Designing a minibinder against a DUF6876 domain-containing protein

The surface covered by this binder is made mainly of a loop and the neighbouring helical segments of its target, a DUF6876 domain-containing protein from Alphaproteobacteria. The binder, a minibinder of 94 residues, met that surface with several strands and a helix. All structures and effects on binding described here were computed, and none was measured.

The target sequence: MNALTKLDHFTGSENWYRHALVQRITYTDGVKYVADEAGAHWLVDIIATNQLEPKVKREEFQVWKLTVADGKGKVVCEDGNDNAVFSQDIDFTDFPEPGITMWLTDGVILLPSEY

The starting binder: RNSDNIITGLVAYEHDGKEYIGKFVLDKKTLTAVVTIIKIWDFDKDKFIYIPAIIGTTRTLDLRKYGPKSDDDYYVLIAEFFQKMVEEKIAELQ

Folding the sequences together gives this model.
């Protein structure tokens, strides 16, 4: 059973957690749950550190997609119009297929259900 | 997340309208982190700026006094060290 199948129960957040390395970026209870349960702090790290890149940080609303197949992944940041502004291949990941979508807006990383 | 004992990454500290960006190399075998200020983003000018007295500053954090920790705990210590490093360089210019 995939612990990530009920993420839509995260409809808002009571706490905001500050990213250790890029402290202006925070994330929600739902994102923390995913990072903890799937061992996916690396994904949160990718999202937060890419806020230091002009092409990414200039997008006020960002859609971050991890796709996973056959133990491999790909992380893509899209603007709100389905245009990719960043991508990174992940050579190995045990993150559950088919992956996950997270959003970033106003410096906050969140699950779509929490918006 | 890189080799078994070496982690490289970025760290940032926002101060007074600027974001100072550093690169760190954490060696978990020796428990040291080498931190270099590499870029400065000016939010008012909406671009990277160059301050030669600050960019390139490199310092080493000795983590041995903290003992074994999780990677996230090391990241907190690196971020605190980077903040102090940036604040000290800013103070030197005033």
């Amino acid at each position: 059973m995939n612990a990530l199948t009920k993420l839509d129960h995260f409809t808002g957040s009571e706490n905001w957690y500050r990213h250790a390395l890029v402290q202006r970026i925070t994330y929600t209870d739902g994102v923390k749950y995913v990072a903890d349960e799937a061992g996916a702090h690396w994904l949160v790290d990718i999202i937060a550190t890419n806020q230091l890149e002009p092409k990414v940080k200039r997008e006020e609303f960002q859609v971050w997609k991890l796709t996973v197949a056959d133990g491999k992944g790909k992380v893509v940041c899209e603007d709100g119009n389905d245009n990719a502004v960043f991508s990174q291949d992940i050579d190995f990941t045990d993150f559950p297929e088919p992956g996950i979508t997270m959003w970033l807006t106003d410096g906050v990383i969140l699950l779509p259900s929490e918006y | 997340r890189n080799s078994d004992n070496i982690i490289t990454g970025l760290v940032a500290y926002e101060h007074d309208g600027k974001e100072y960006i550093g690169k760190f190399v954490l060696d978990k075998k020796t428990l040291t982190a080498v931190v270099t200020i590499i870029k400065i983003w000016d939010f008012d000018k909406d671009k990277f700026i160059y301050i030669p007295a600050i960019i390139g500053t490199t310092r080493t954090l000795d983590l041995r006094k903290y003992g074994p920790k999780s990677d996230d705990d090391y990241y907190v210590l690196i971020a605190e060290f980077f903040q102090k490093m940036v604040e000290e360089k800013i103070a030197e210019l005033q």

At the start, the target's Leu21 lay against binder residues Val11, Phe24 and Tyr75, and its backbone formed a hydrogen bond with the backbone of the binder's Ala12. The target's Leu52 was covered by the binder's Leu10, Ala12, Glu19 and Ile21, while the binder's Trp41 and Phe48 rested on the target's Pro54. Each variant was made from, and compared with, the best binder so far, which we will call the template.

We begin with histidine in place of Arg1 and tyrosine in place of Trp41. Due to these mutations, the predicted interaction was severely undermined. Arg1, in a loop, had only grazed the target's Trp42, whereas Trp41, on the third strand, had lain against the target's Pro54 and Lys57. The variant could not be placed reliably on the target. The smaller ring at position 41 is the likelier cause, but the two mutations were not separated.

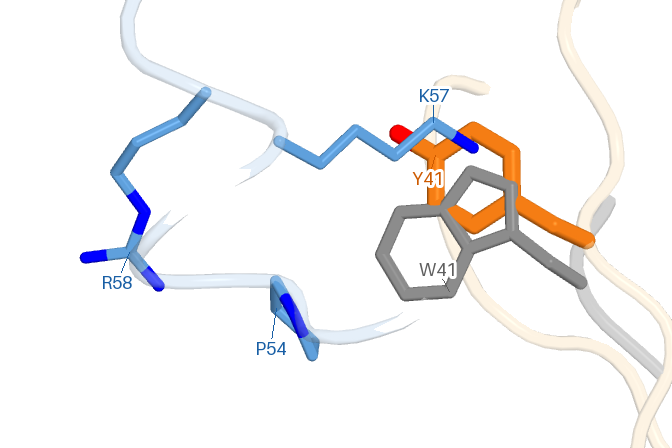
Tyrosine in place of Trp41, with the old side chain in gray, the new one in orange and the target's Pro54, Lys57 and Arg58 in blue. Throughout, dashed lines are the polar contacts of just the one model drawn; the description keeps to bonds found in a majority of the models.

The predicted verdict on arginine in place of Trp41 was greatly reduced binding. No dependable bound arrangement emerged. Tryptophan offers a broad, flat face to a proline ring, and arginine probably replaced that face poorly while bringing a positive charge near the target's Lys57.

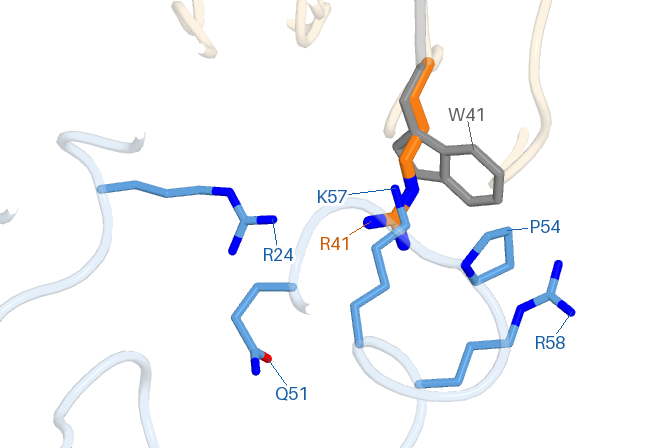
Arginine in place of Trp41, overlaid on the template's pose near the target's Pro54, Lys57 and Arg58.

With isoleucine in place of Val11, the modelled complex seemed about as tightly bound as before. Both side chains reached from the first strand to the target's Leu21, although the binder's Glu19 lost its contact with the target's Leu52. The extra carbon apparently fitted without adding much, and valine stayed.

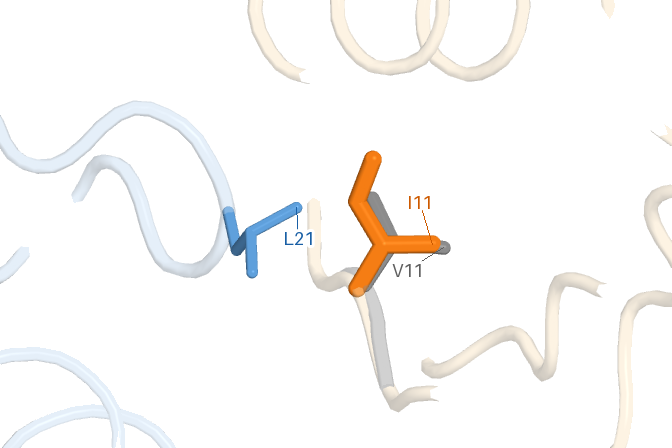
Isoleucine in place of Val11, beside the target's Leu21.

Tyrosine in place of Phe48 and valine in place of Ala79 on the binder sent predicted binding far below the template's. Phe48, on the fourth strand, had rested on the target's Pro54, and Ala79, in the helix, had brushed the target's Ala20 and Gln23. The variant's position on the target was uncertain. Either a hydroxyl at a nonpolar contact or a branched side chain in the helix could have been responsible.

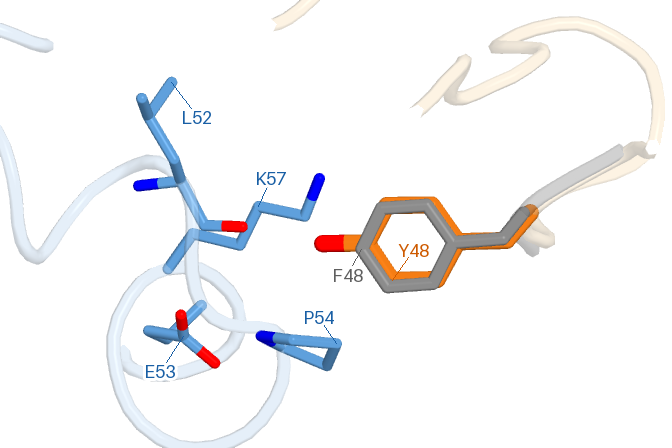
Tyrosine in place of Phe48, overlaid on the template's pose near the target's Leu52, Glu53, Pro54 and Lys57.

Due to valine in place of Glu14, the computed interaction was badly weakened, leaving no clear binding arrangement. This first-strand glutamate had made only marginal contact with the target's Arg24, so the contacts do not explain so large a loss. Longer-range attraction to the arginine may have mattered.

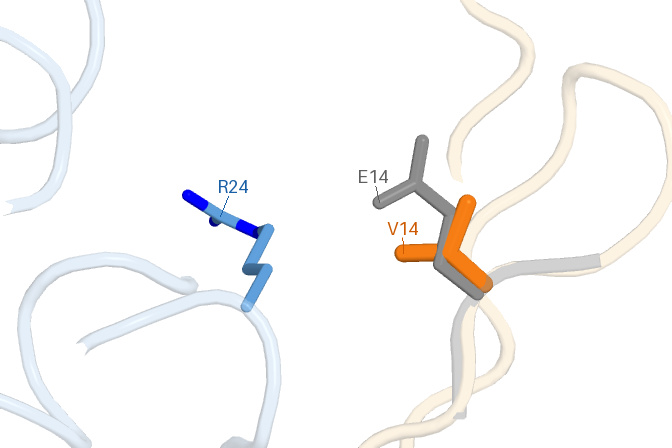
Valine in place of Glu14, superimposed on the template's pose beside the target's Arg24.

For glutamate in place of Asp72, the predicted verdict was improved binding. The aspartate, in the binder's helix, had no consistent contact with the target, and the glutamate, one carbon longer, just reached the target's Ala20. So light a touch hardly accounts for the gain, though glutamate also generally suits a helix better. This variant became the template.

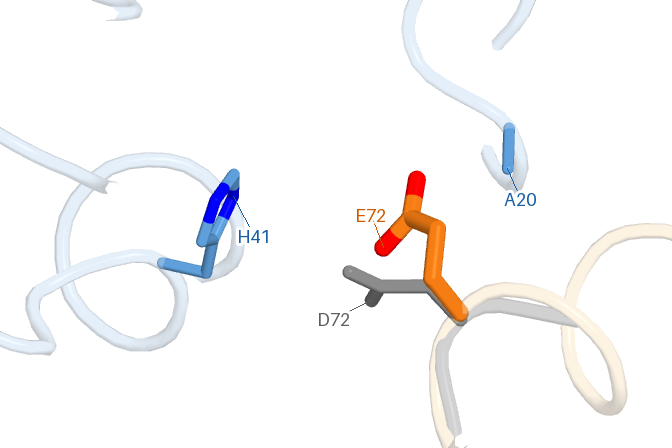
Glutamate in place of Asp72, with the target's Ala20 and His41.

With leucine in place of Arg1 and phenylalanine in place of Ala12, the modelled complex seemed far more loosely bound. Arg1 had no lasting contact, but Ala12, on the first strand, had made the backbone hydrogen bond to the target's Leu21 and touched its Leu52. No trustworthy placement was found. A large ring could plausibly force the backbones apart, although the mutation at position 1 may have contributed.

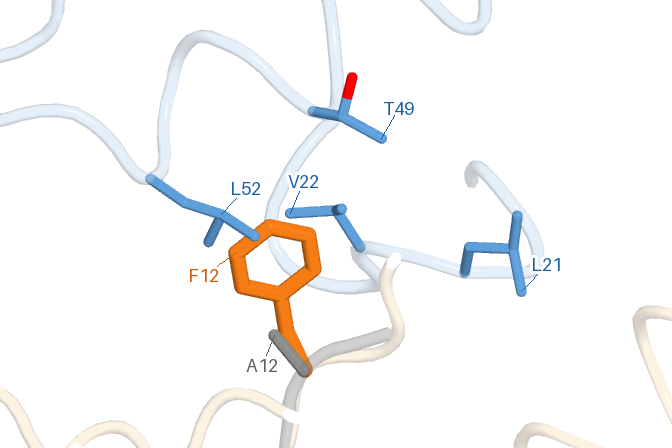
Phenylalanine in place of Ala12, overlaid on the template's pose among the target's Leu21, Val22, Thr49 and Leu52.

Isoleucine in place of Leu10 on the binder brought predicted binding sharply down from the template's. Leucine had reached from the first strand to the target's Leu52, and with isoleucine the binder had no well-defined position. The two are the same size, but isoleucine branches closer to the backbone, which suggests that shape mattered here as well as hydrophobicity.

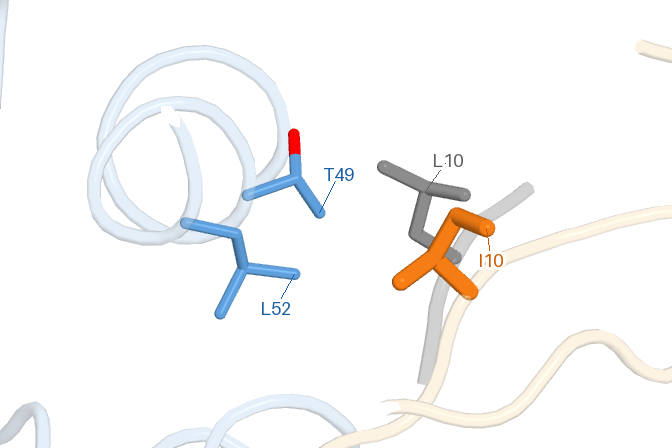
Isoleucine in place of Leu10, beside the target's Thr49 and Leu52.

Due to tyrosine in place of Ala12, the predicted interaction was heavily undermined. Alanine's hydrogen bond to the target's Leu21 and its contact with Leu52 gave way to an unreliable arrangement. This mutation came alone, strengthening the inference that an aromatic ring cannot fit where the two backbones meet.

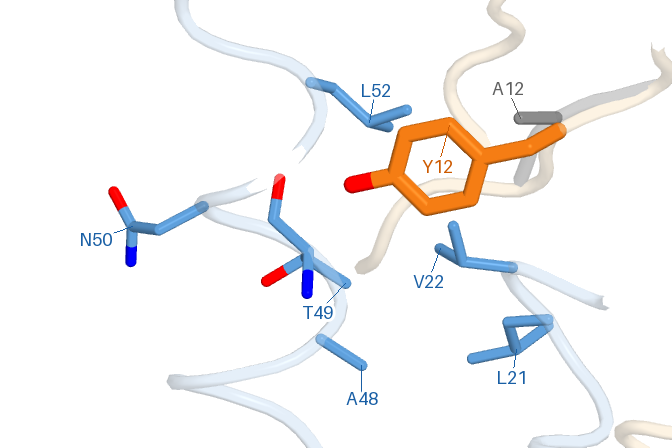
Tyrosine in place of Ala12, superimposed on the template's pose near the target's Leu21, Val22, Thr49 and Leu52.

The computed verdict on valine in place of Tyr75 was much weaker binding. Tyrosine had extended from the helix to the target's Leu21, and the variant could not be positioned with confidence. Valine was probably too short to span that gap, and it is also a poor helix former.

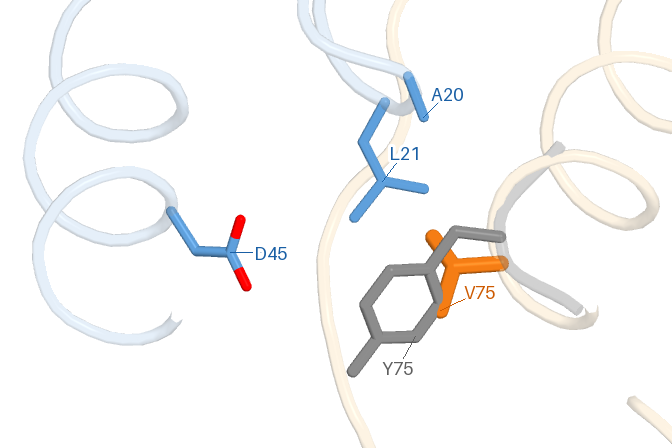
Valine in place of Tyr75, overlaid on the template's pose near the target's Ala20, Leu21 and Asp45.

With asparagine in place of Arg1 and lysine in place of Tyr75, the modelled complex seemed more tightly bound. Position 1 had no stable contact before or after. Lys75 kept the contact with the target's Leu21 and added a salt bridge to its Asp45, although the binder's Glu72 now lay near that same negative charge. Lysine offers a long hydrocarbon stem and a positive tip, which suits a leucine beside an aspartate. That is the likely explanation, though lysine was not tested alone. Both mutations entered the template.

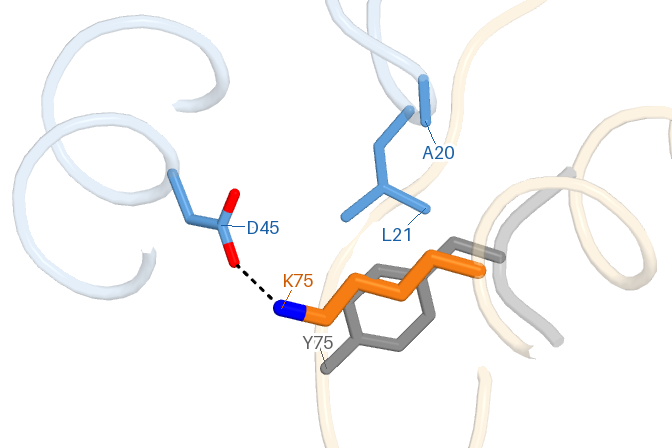
Lysine in place of Tyr75, with the target's Ala20, Leu21 and Asp45.

Phenylalanine in place of Glu19 on the binder left predicted binding far below that of the template. From the second strand, glutamate had lain against the target's Arg24 and Leu52 and formed a salt bridge with the arginine. The variant had no convincing placement, perhaps because a bulky, neutral ring cannot supply that charge pairing.

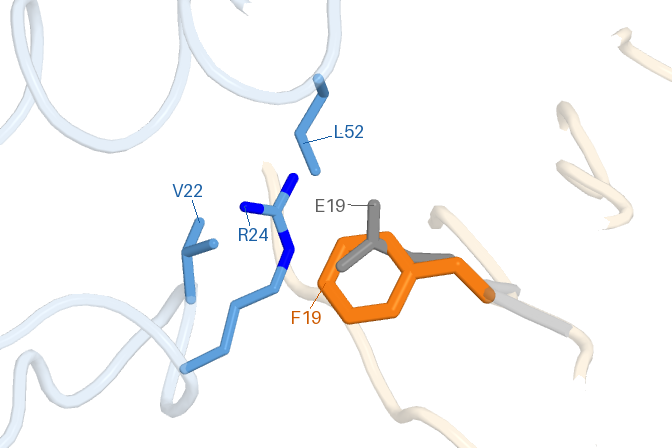
Phenylalanine in place of Glu19, superimposed on the template's pose near the target's Val22, Arg24 and Leu52.

Due to arginine in place of Lys75, the predicted interaction was weakened. Arginine kept both the contact with the target's Leu21 and the salt bridge to its Asp45. Elsewhere, the binder's Asp46 gained a backbone hydrogen bond to the target's Arg58, while the binder's Glu72 no longer touched the target's His41 or lay near Asp45. These mixed changes give no clear explanation, though arginine's broader tip may have shifted the fit.

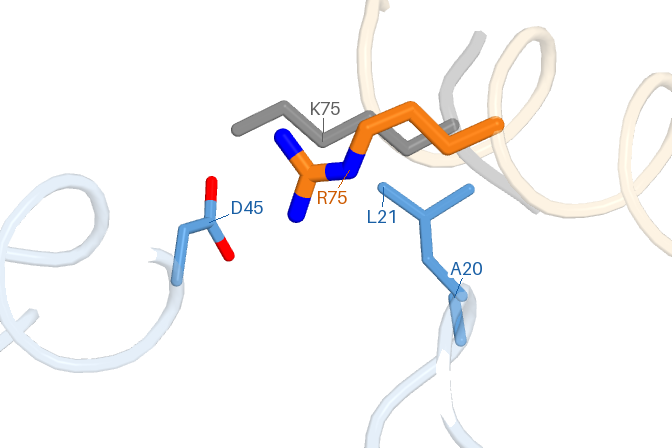
Arginine in place of Lys75, with the target's Ala20, Leu21 and Asp45.

The predicted verdict on alanine in place of Val11 was reduced binding. Valine had sat against the target's Leu21, which alanine scarcely reached. Since isoleucine had been tolerated, this position seemed to need at least a valine's worth of nonpolar bulk.

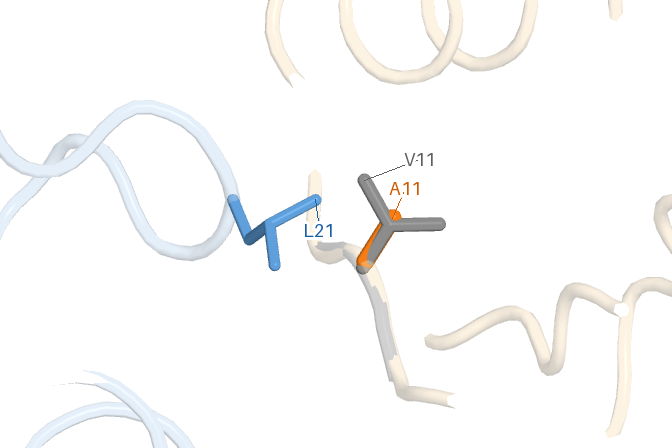
Alanine in place of Val11, beside the target's Leu21.

With glutamate in place of Leu10 and leucine in place of Glu72, the modelled complex seemed much more loosely bound, and its geometry was uncertain. Leu10 had covered the target's Thr49 and Leu52, while Glu72 had touched the target's His41, close to Asp45. Burying a charge at position 10 may have outweighed any relief of repulsion at position 72, but the two effects cannot be separated.

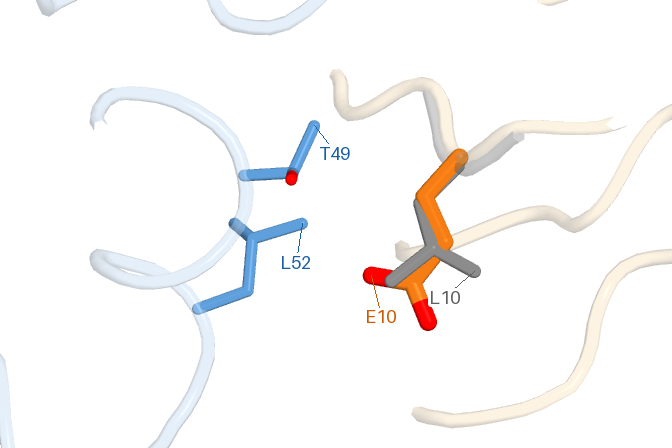
Glutamate in place of Leu10, overlaid on the template's pose beside the target's Thr49 and Leu52.

Tryptophan in place of Ala12 and leucine in place of Ile21 on the binder took predicted binding steeply down from the template's. Ala12 had been hydrogen-bonded to the target's Leu21 and had touched its Val22 and Leu52, and Ile21, on the second strand, had also met Leu52. No reliable complex emerged. Crowding at position 12 would agree with the other aromatic mutations there, although the altered branching at position 21 could have played a part.

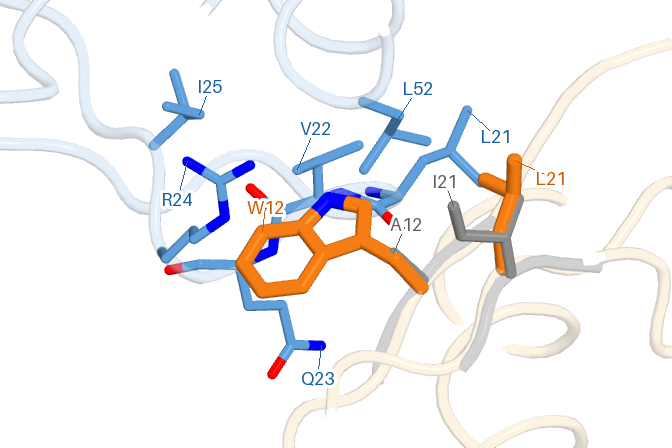
Tryptophan in place of Ala12 and leucine in place of Ile21, overlaid on the template's pose near the target's Leu21, Val22, Arg24 and Leu52.

Due to asparagine in place of Gly9, the predicted interaction was greatly reinforced. Glycine, having no side chain, had made no persistent contact from the first strand, whereas asparagine lay against the target's Leu21. It probably filled a space beside that leucine, and replacing a flexible glycine may also have steadied the strand. The mutation was carried forward.

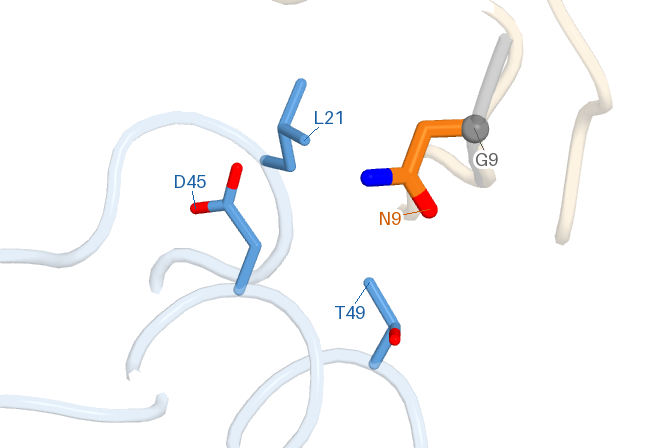
Asparagine in place of Gly9, with the target's Leu21, Asp45 and Thr49.

The computed verdict on leucine in place of Ala79 was sharply reduced binding. Alanine had skimmed the target's Ala20 and Gln23. Leucine made fuller contact with Gln23, and the binder's Ala12 gained a contact with the target's Val22. These added contacts do not explain the loss, but the helix may have had little room here, which would also fit the earlier variant containing valine.

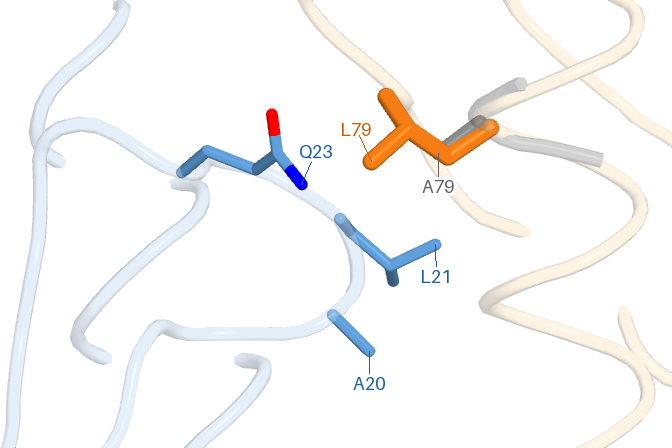
Leucine in place of Ala79, with the target's Ala20, Leu21 and Gln23.

With leucine in place of Lys18 and glutamate in place of Tyr50, the modelled complex seemed more tightly bound. Neither position 18, on the second strand, nor position 50, in a loop, held a regular contact with the target before or after, so the interface offers no explanation. An indirect effect on the binder's fold or charge is possible. Both mutations were kept.

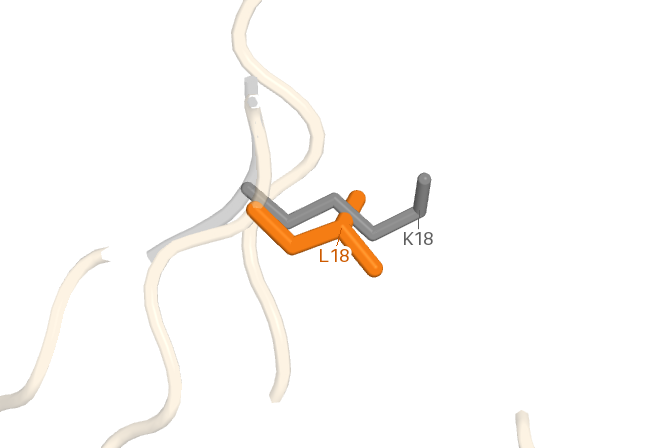
Leucine in place of Lys18, with no target residue near enough to be drawn.

That variant was the best of the series, and its predicted binding was far better than that of the starting binder. It carried Asn1, Asn9, Leu18, Glu50, Glu72 and Lys75, and its interface was modelled with confidence.

Its sequence: NNSDNIITNLVAYEHDGLEYIGKFVLDKKTLTAVVTIIKIWDFDKDKFIEIPAIIGTTRTLDLRKYGPKSDEDYKVLIAEFFQKMVEEKIAELQ

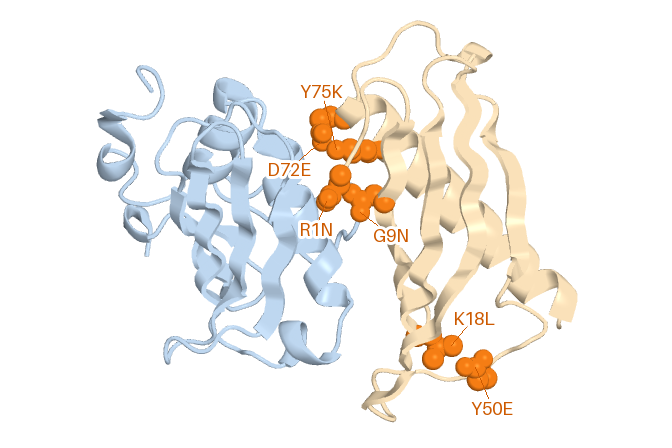
The whole final complex, with the target in pale blue, the binder in pale orange and the side chains that differ from the start as orange spheres.

So what does this target want from a binder? The predictions favored a close fit around two target leucines. Leu21 was surrounded by the binder's Asn9, Val11, Phe24 and Lys75, with isoleucine about as good as valine at position 11. Leu52 was covered by the binder's Leu10, Ala12, Glu19 and Ile21, with the small Ala12 also supplying the backbone hydrogen bond. Further along, the binder's aromatic Trp41 and Phe48 covered the target's Pro54. Around these contacts, the best design paired opposite charges: the binder's Glu19, Lys39 and Lys75 with the target's Arg24, Glu53 and Asp45, respectively. Glutamate was also favored over valine at binder position 14 and over aspartate at 72.

The predictions argued against aromatic bulk at binder positions 12 and 19, a larger side chain at 79, a smaller one at 11, and replacing Leu10 or Trp41. At position 75, they favored a long, slender, positively charged side chain, with arginine faring worse than lysine and the short valine far worse than the original tyrosine.